Editing a minibinder against a Helicobacter methyltransferase

The site on this SAM-dependent methyltransferase from Helicobacter posed a problem of shape. Much of it consisted of loops bearing aromatic, aliphatic and proline side chains, with few charged groups to steer a partner into place. A helical minibinder of 68 residues had to cover this uneven, greasy surface closely enough to displace water. All structures and all shifts in binding described here came from computation, and none was checked by experiment.

Target sequence: MLPYYLTNPKCTGAVCSSSKYLAEVITENIGIEQACNIVEIGPGMGAFTKVILRKKPDLGQFFVVEINTKIANRLHKKFPHLDIALGSAEFLQTMMQERQMPFVDVIVSGIPWAFLNQALQQRILENIHNYLRMSGIFATFAYILPSAGAKRFRKRIYSKEMFSEIKKSAIVWNNIPPAFVYYCKK

Starting binder sequence: GEEERRAIERILALSRRVVAGEASEDDLAELKRRFVEFSAQGNAAPFPELQQNFSGDEAIHVFKRLWG

Backbone model:
Amino acid sequence: MLPYYLTNPKCTGAVCSSSKYLAEVITENIGIEQACNIVEIGPGMGAFTKVILRKKPDLGQFFVVEINTKIANRLHKKFPHLDIALGSAEFLQTMMQERQMPFVDVIVSGIPWAFLNQALQQRILENIHNYLRMSGIFATFAYILPSAGAKRFRKRIYSKEMFSEIKKSAIVWNNIPPAFVYYCKK
Amino acid sequence: GEEERRAIERILALSRRVVAGEASEDDLAELKRRFVEFSAQGNAAPFPELQQNFSGDEAIHVFKRLWG
Repeated sequence: MLPYYLTNPKCTGAVCSSSKYLAEVITENIGIEQACNIVEIGPGMGAFTKVILRKKPDLGQFFVVEINTKIANRLHKKFPHLDIALGSAEFLQTMMQERQMPFVDVIVSGIPWAFLNQALQQRILENIHNYLRMSGIFATFAYILPSAGAKRFRKRIYSKEMFSEIKKSAIVWNNIPPAFVYYCKK
Repeated sequence: GEEERRAIERILALSRRVVAGEASEDDLAELKRRFVEFSAQGNAAPFPELQQNFSGDEAIHVFKRLWG
């Protein structure tokens, strides 16, 4: 289960609302403009969602995965046509099957992986790896603050066979806390 | 609770010293440790408090002094 503050609209809004710079970095050069199938995991109040909607092709299929009902309701009000899959990303396969989406070209994640327990982190990452197409991109942020959870996440994405290439952005200091992006290519 | 509030007040005080250019190396080490302790607990409480008490440029300055 995510820490309470990460699912609280007040706390999430404060962190996400200061992250327009992070939204540009995480969505840059990951193939959104040419993607047929796009998934965002943990959209929060939609800072990344807004940029993805602006960049995606008109015919591109896009949905977001949000576990928090209150956040999902706010997103729906902000983006009335957004396809929102309410639930845990560990059920990504089912959500994709319902949408006749066999693979994903680009996955963007706004969840703080460091705060997920080990089992949940592993299950979601396995789904991302399994359903990302070959040469597809998984982009996610990490805070600069060290923690055991952050180290565990880094170890998992760098494990052999997960991704053929991982790149890191420069630190986005205009984010509180400061963050950087992992761009992981299958 | 009360212990968490005191820890946040200490973070704010140390951060103000950084912004004023008055933080010692010991102050910087303590501030860094306190942010890391909250992060290890999955507790983001210090960040809204920073946003409330400092401008964006001031908060950036604090983090750059600690991790820049």

The starting design served as the current lead for the first variant, Phe63Ile. In binder helix 4, Phe63 rested against target Trp173, Pro177 and Pro178. Predicted affinity for the variant went down. It could not be placed reliably on the target, so its contacts were unknown. A flat ring probably suited the tryptophan and prolines better than a shorter, branched side chain did.

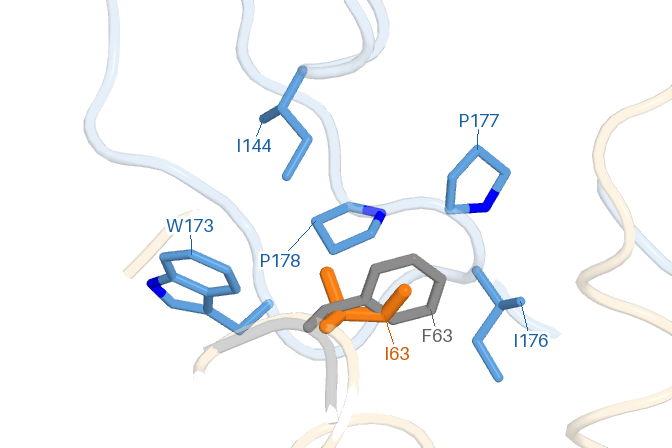
Phe63Ile laid onto the earlier design's pose, with the old side chain gray, the new one orange, and target residues including Trp173, Pro177 and Pro178 blue. Only one of the repeated predictions is pictured each time, with dashes for its possible hydrogen bonds; the text follows the consensus of the predictions, so the two can differ.

Lys64Glu reversed the charge of the next residue in helix 4, which lay against target Trp173. With this edit in place, modelled binding fell, and no dependable pose emerged. Lysine can lay its methylene chain along an indole ring, and the shorter, negatively charged glutamate may have been a poorer partner for that surface.

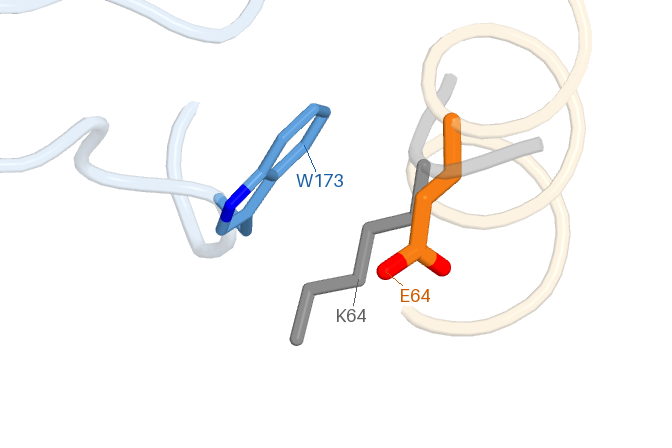
Lys64Glu beside target Trp173.

Phe35Val shrank a helix 2 residue that only grazed target Leu145. I called it a loser for predicted binding. The variant's placement was uncertain, and so slight a contact hardly explained the loss. The ring may have helped to support the binder's own fold.

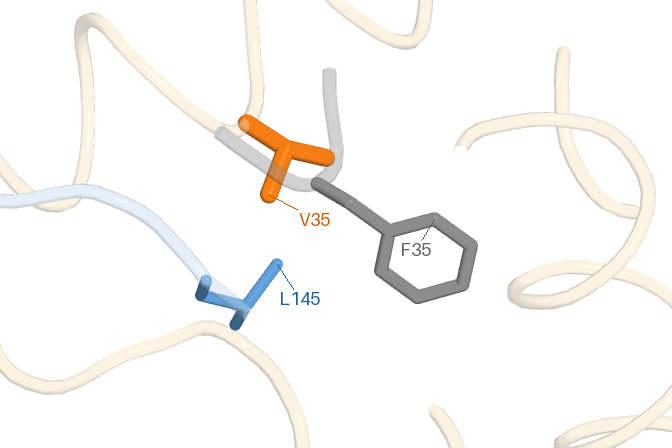
Phe35Val near target Leu145.

Phe47Val made the same substitution in helix 3, where the ring leaned on target Leu145 and Pro177. The prediction placed this variant below the current lead, without a trustworthy bound structure. Valine was probably too short to span both target residues.

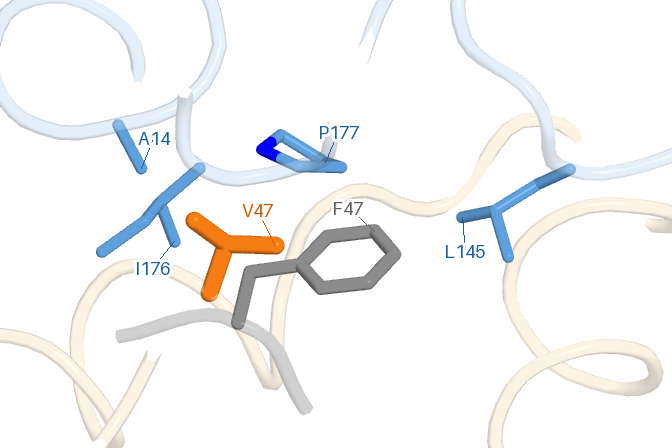
Phe47Val with target Ala14, Leu145, Ile176 and Pro177.

Gly68Leu added a bulky side chain at the binder's C-terminus, a loop position that just brushed target Trp173. Predicted affinity dropped. The model left the binding geometry unresolved, so I could only guess that leucine crowded this edge of the interface.

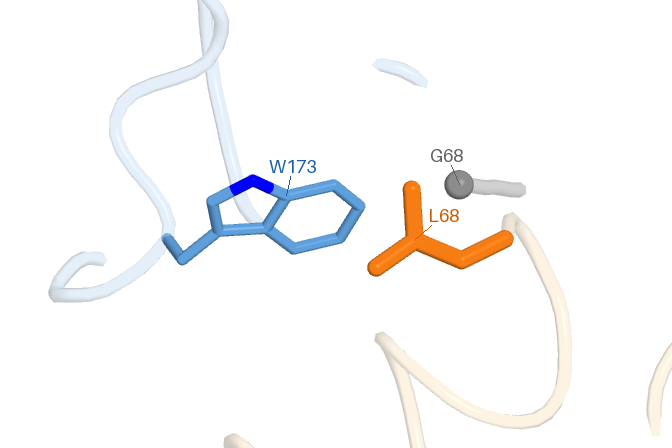
Gly68Leu near target Trp173.

Lys64Tyr put an aromatic ring in place of the helix 4 lysine that contacted target Trp173. With tyrosine there, computed binding fell. There was no convincing pose to show whether the two rings met. Since glutamate had also lost ground, the position seemed to prefer lysine's flexible reach, its positive charge, or both.

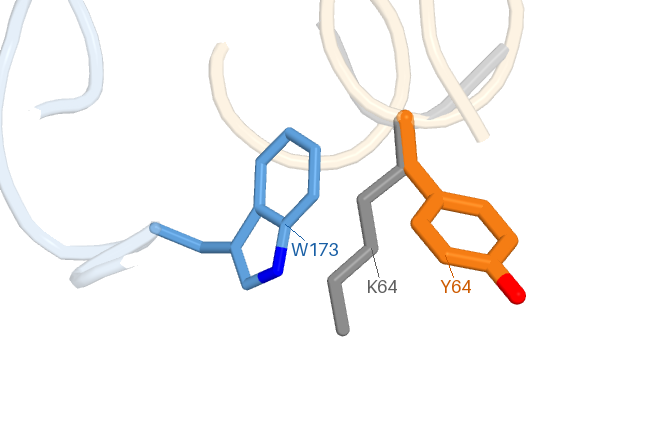
Lys64Tyr laid onto the earlier design's pose, beside target Trp173.

Val36Phe enlarged a helix 2 residue that sat against target Pro146. I counted it a loss for predicted binding. No settled arrangement of the complex was found. Valine may already have filled the space over the proline, leaving too little room for a ring.

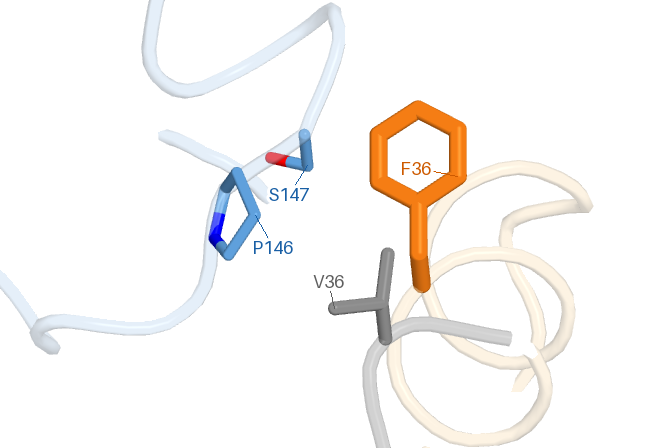
Val36Phe with target Pro146 and Ser147.

Ala44Gly removed the methyl group with which helix 3 touched target Tyr5. The calculation ranked it below the current lead and gave no reliable pose. Glycine both gives up nonpolar surface and tends to loosen a helix, and either effect could have mattered.

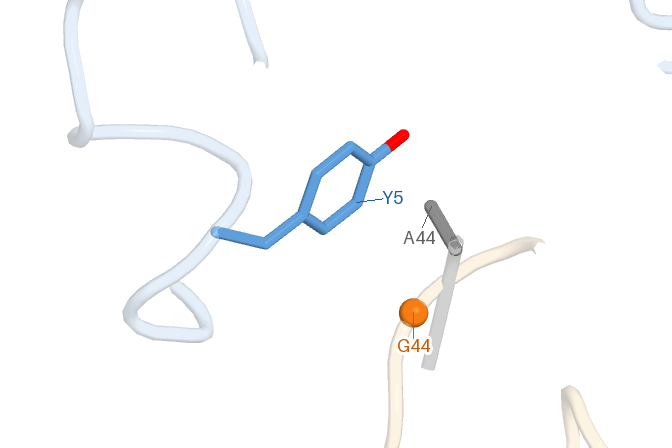
Ala44Gly laid onto the earlier design's pose, near target Tyr5.

Ile60Val trimmed one carbon from a helix 4 residue that pressed on target Trp173 and Asn174. Predicted affinity went up, and the variant became the current lead. Valine kept both contacts. Elsewhere, binder Gln51 gained a hydrogen bond to target Ser17, while binder Trp67 lost contact with target Pro146. The smaller side chain may have let the helix settle differently, though the local contacts did not explain the gain.

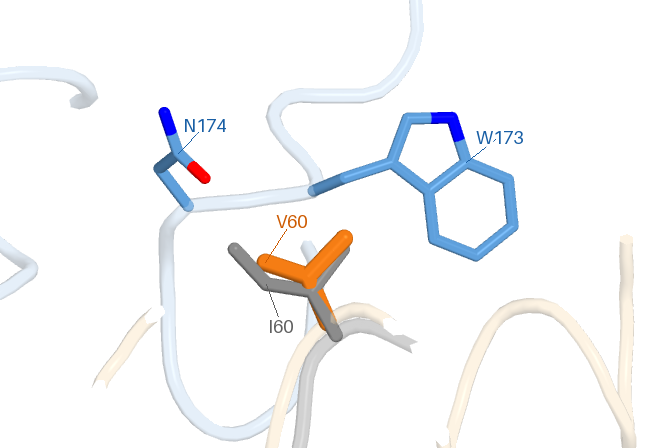
Ile60Val against target Trp173 and Asn174.

With Val60 carried forward, Phe47Met replaced the helix 3 ring, which now touched target Leu145, Ile176 and Pro177. With methionine in place, modelled binding fell steeply, and the binder's position became uncertain. Methionine is nonpolar and fairly long, so the result suggested that the ring's breadth and rigidity mattered here.

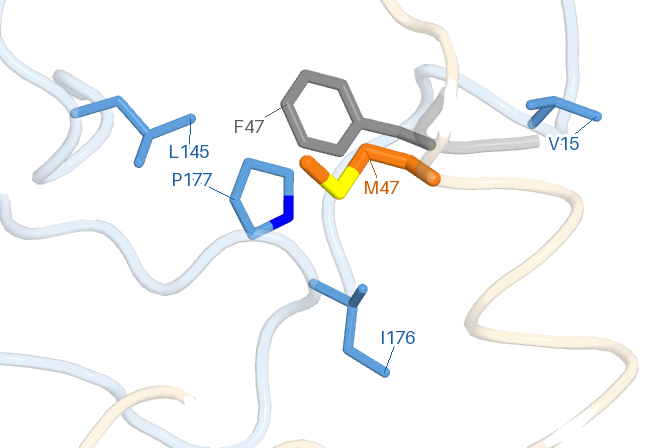
Phe47Met with target Val15, Leu145, Ile176 and Pro177.

Ala44Arg introduced a long, charged side chain where the helix 3 alanine met target Tyr5. I called it a heavy loser for predicted binding. No new contacts could be assigned with confidence. A plausible cost was stripping water from the guanidinium group in largely nonpolar surroundings.

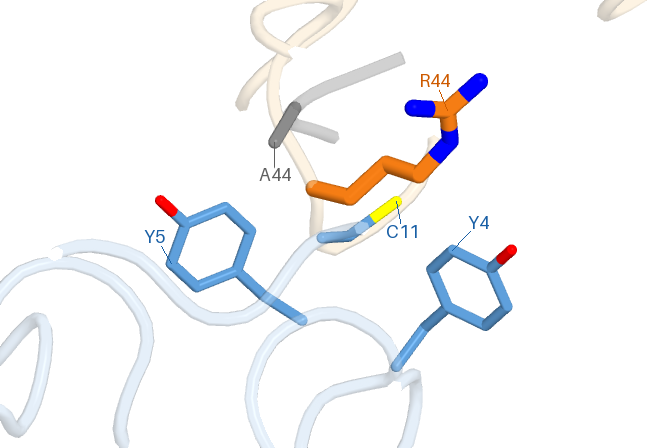
Ala44Arg near target Tyr4, Tyr5 and Cys11.

Phe47Leu put a branched aliphatic group at the helix 3 position that covered target Leu145, Ile176 and Pro177. The prediction placed it far below the current lead, with no well-defined pose. Valine, methionine and leucine had now all fallen short of phenylalanine. Hydrophobicity alone seemed insufficient, perhaps because an aromatic face fits particularly well against a proline ring.

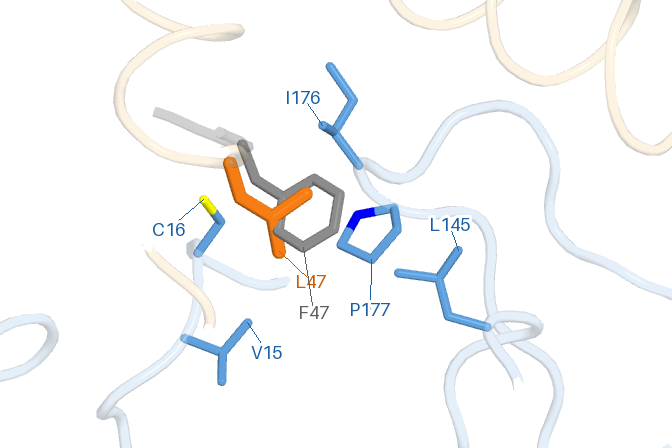
Phe47Leu with target residues including Leu145, Ile176 and Pro177.

Leu50Pro changed a helix 3 residue that had no persistent contact with the target. Predicted affinity went down sharply, and the complex could not be modelled with confidence. Proline lacks the backbone amide hydrogen that a helix uses, so it probably distorted the segment presenting binder Phe47 and Gln51.

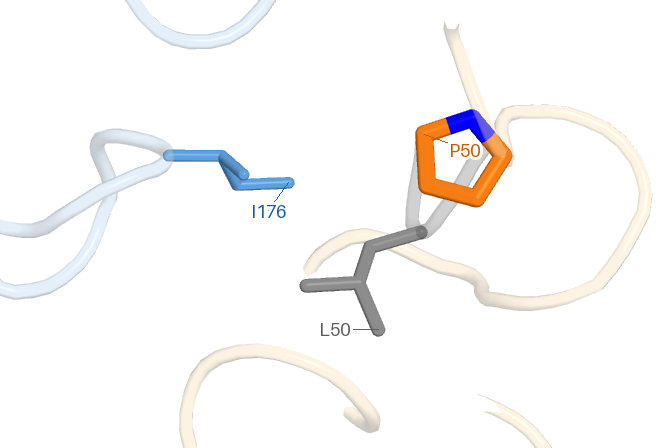
Leu50Pro laid onto the earlier design's pose, with target Ile176.

Ala44Met replaced the helix 3 alanine beside target Tyr5 with a long, uncharged side chain. With this edit in place, computed binding rose, and Met44 joined Val60 in the current lead. In place of Tyr5, methionine reached target Cys11, Val15, Phe115, Tyr143 and Pro177. Binder Gln51 lost its hydrogen bond to target Ser17, and binder Phe63 lost contact with target Pro177. Filling a nonpolar recess apparently outweighed those losses, a reading that also fitted the poorer showing of tiny glycine and charged arginine.

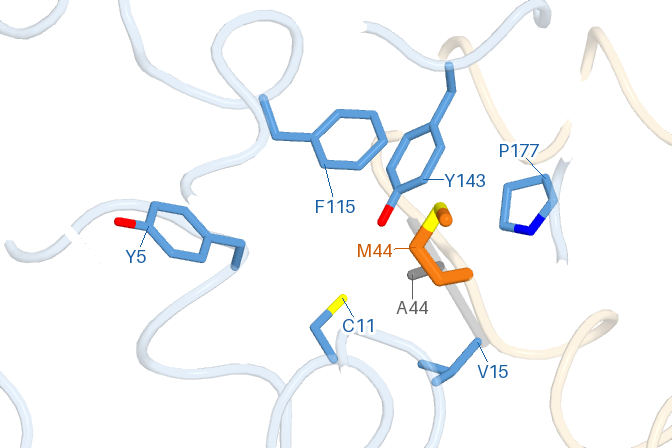
Ala44Met among target Tyr5, Cys11, Val15, Phe115, Tyr143 and Pro177.

Ser39Phe exchanged a small polar residue in helix 2, touching only target Leu145, for an aromatic one. I called it a big winner for predicted binding, and it was carried forward with Met44 and Val60. The ring kept the Leu145 contact and added target Ala114, Phe115, Tyr143, Pro146 and Ser147. It likely buried a mostly hydrophobic surface that serine had left uncovered. Because binder Met44 also touched target Phe115 and Tyr143, the two side chains may have formed one continuous patch.

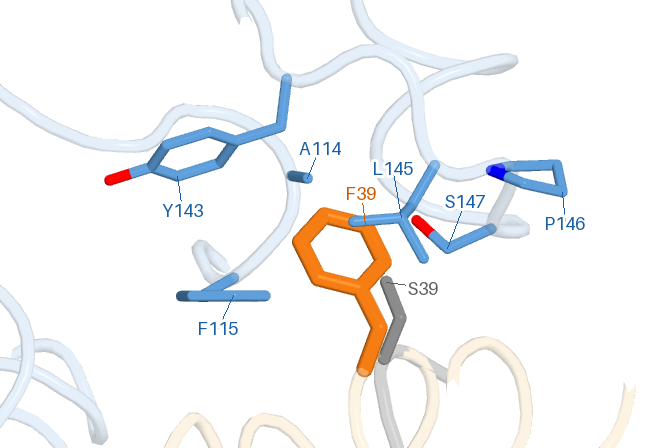
Ser39Phe among target Ala114, Phe115, Tyr143, Leu145, Pro146 and Ser147.

Phe63Ser made the opposite exchange in helix 4, where the ring now lay on target Trp173 and Pro178. The calculation put it far below the current lead. Serine still touched both residues and formed hydrogen bonds to the backbone of target Trp173 and Asn175. Binder Gln51 gained hydrogen bonds to the backbone of target Asn174 and Ile176, and binder Leu50 met target Ile176. In helix 2, however, binder Val36 and Phe39 both lost target Pro146, and Phe39 also lost target Ala114. The new hydrogen bonds, which must compete with water, apparently did not repay the lost nonpolar packing. As with isoleucine, the result pointed to a need for the ring.

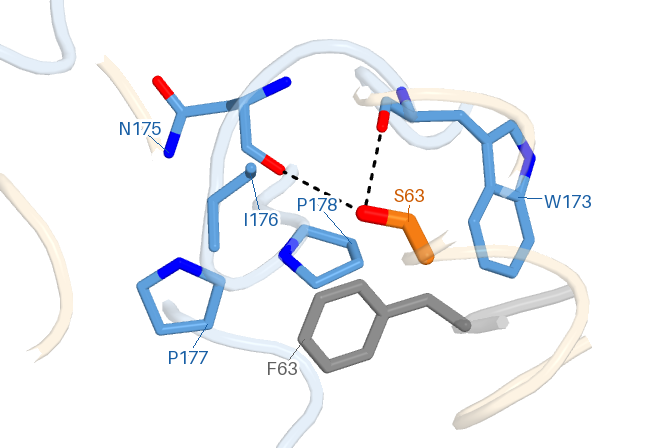
Phe63Ser with target Trp173, Asn175, Ile176, Pro177 and Pro178.

Gly68Ala added a methyl group to the terminal binder residue that skimmed target Trp173. Predicted affinity stayed about the same, and the current lead kept its glycine. Alanine did settle against Trp173, but this small peripheral contact seemed to add little. Given the earlier leucine result, the position appeared to tolerate a small side chain better than a bulky one.

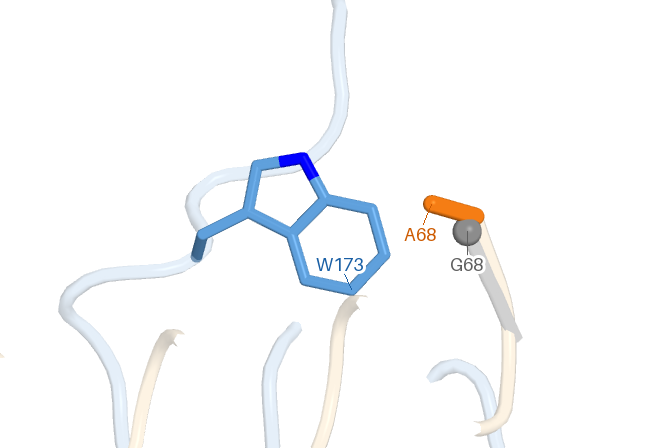
Gly68Ala beside target Trp173.

The best design overall carried Ser39Phe, Ala44Met and Ile60Val. It ranked far above the start in predicted binding, and its interface was modelled with confidence.

Final binder sequence: GEEERRAIERILALSRRVVAGEASEDDLAELKRRFVEFFAQGNMAPFPELQQNFSGDEAVHVFKRLWG

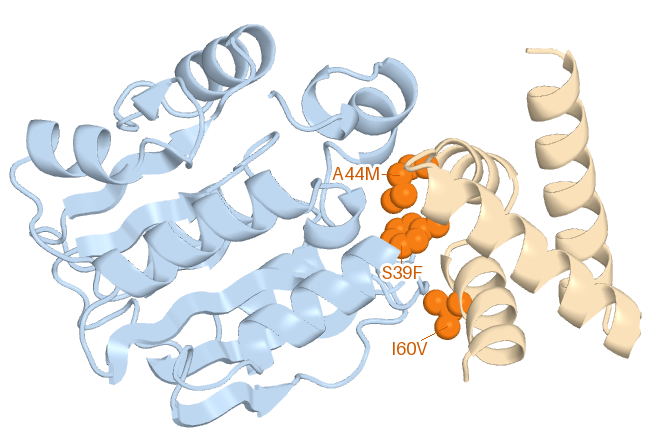
The whole final complex, with the target pale blue, the binder pale orange, and the side chains changed by Ser39Phe, Ala44Met and Ile60Val as orange spheres.

The predictions favored a binder that covered this site with closely fitted nonpolar side chains. On one side, they favored phenylalanine at binder position 39, spread over target Ala114, Phe115, Tyr143 and the loop from Leu145 to Ser147, with a compact valine at 36 on target Pro146. Position 44 did best with long, uncharged methionine, which in the final model touched target Phe115, Tyr143 and Pro177. Aromatic rings were preferred at 47, over target Leu145, Ile176 and Pro177, and at 63, over target Trp173 and Pro178. Around that tryptophan, valine suited binder position 60 and lysine suited 64.

Other binder residues contributed modelled contacts but were never varied. Trp67 lay on target Ile144, Leu145 and Trp173, Gln51 and Ala59 on target Ile176, and Pro48 on target Ala14, while Glu4 formed a salt bridge with target Lys10. The predictions argued against giving up the binder's rings at 35, 47 or 63, even where hydrogen bonds appeared in return. They also disfavored bulk at 36 or 68, glycine or arginine at 44, glutamate or tyrosine at 64, and proline at 50 within helix 3.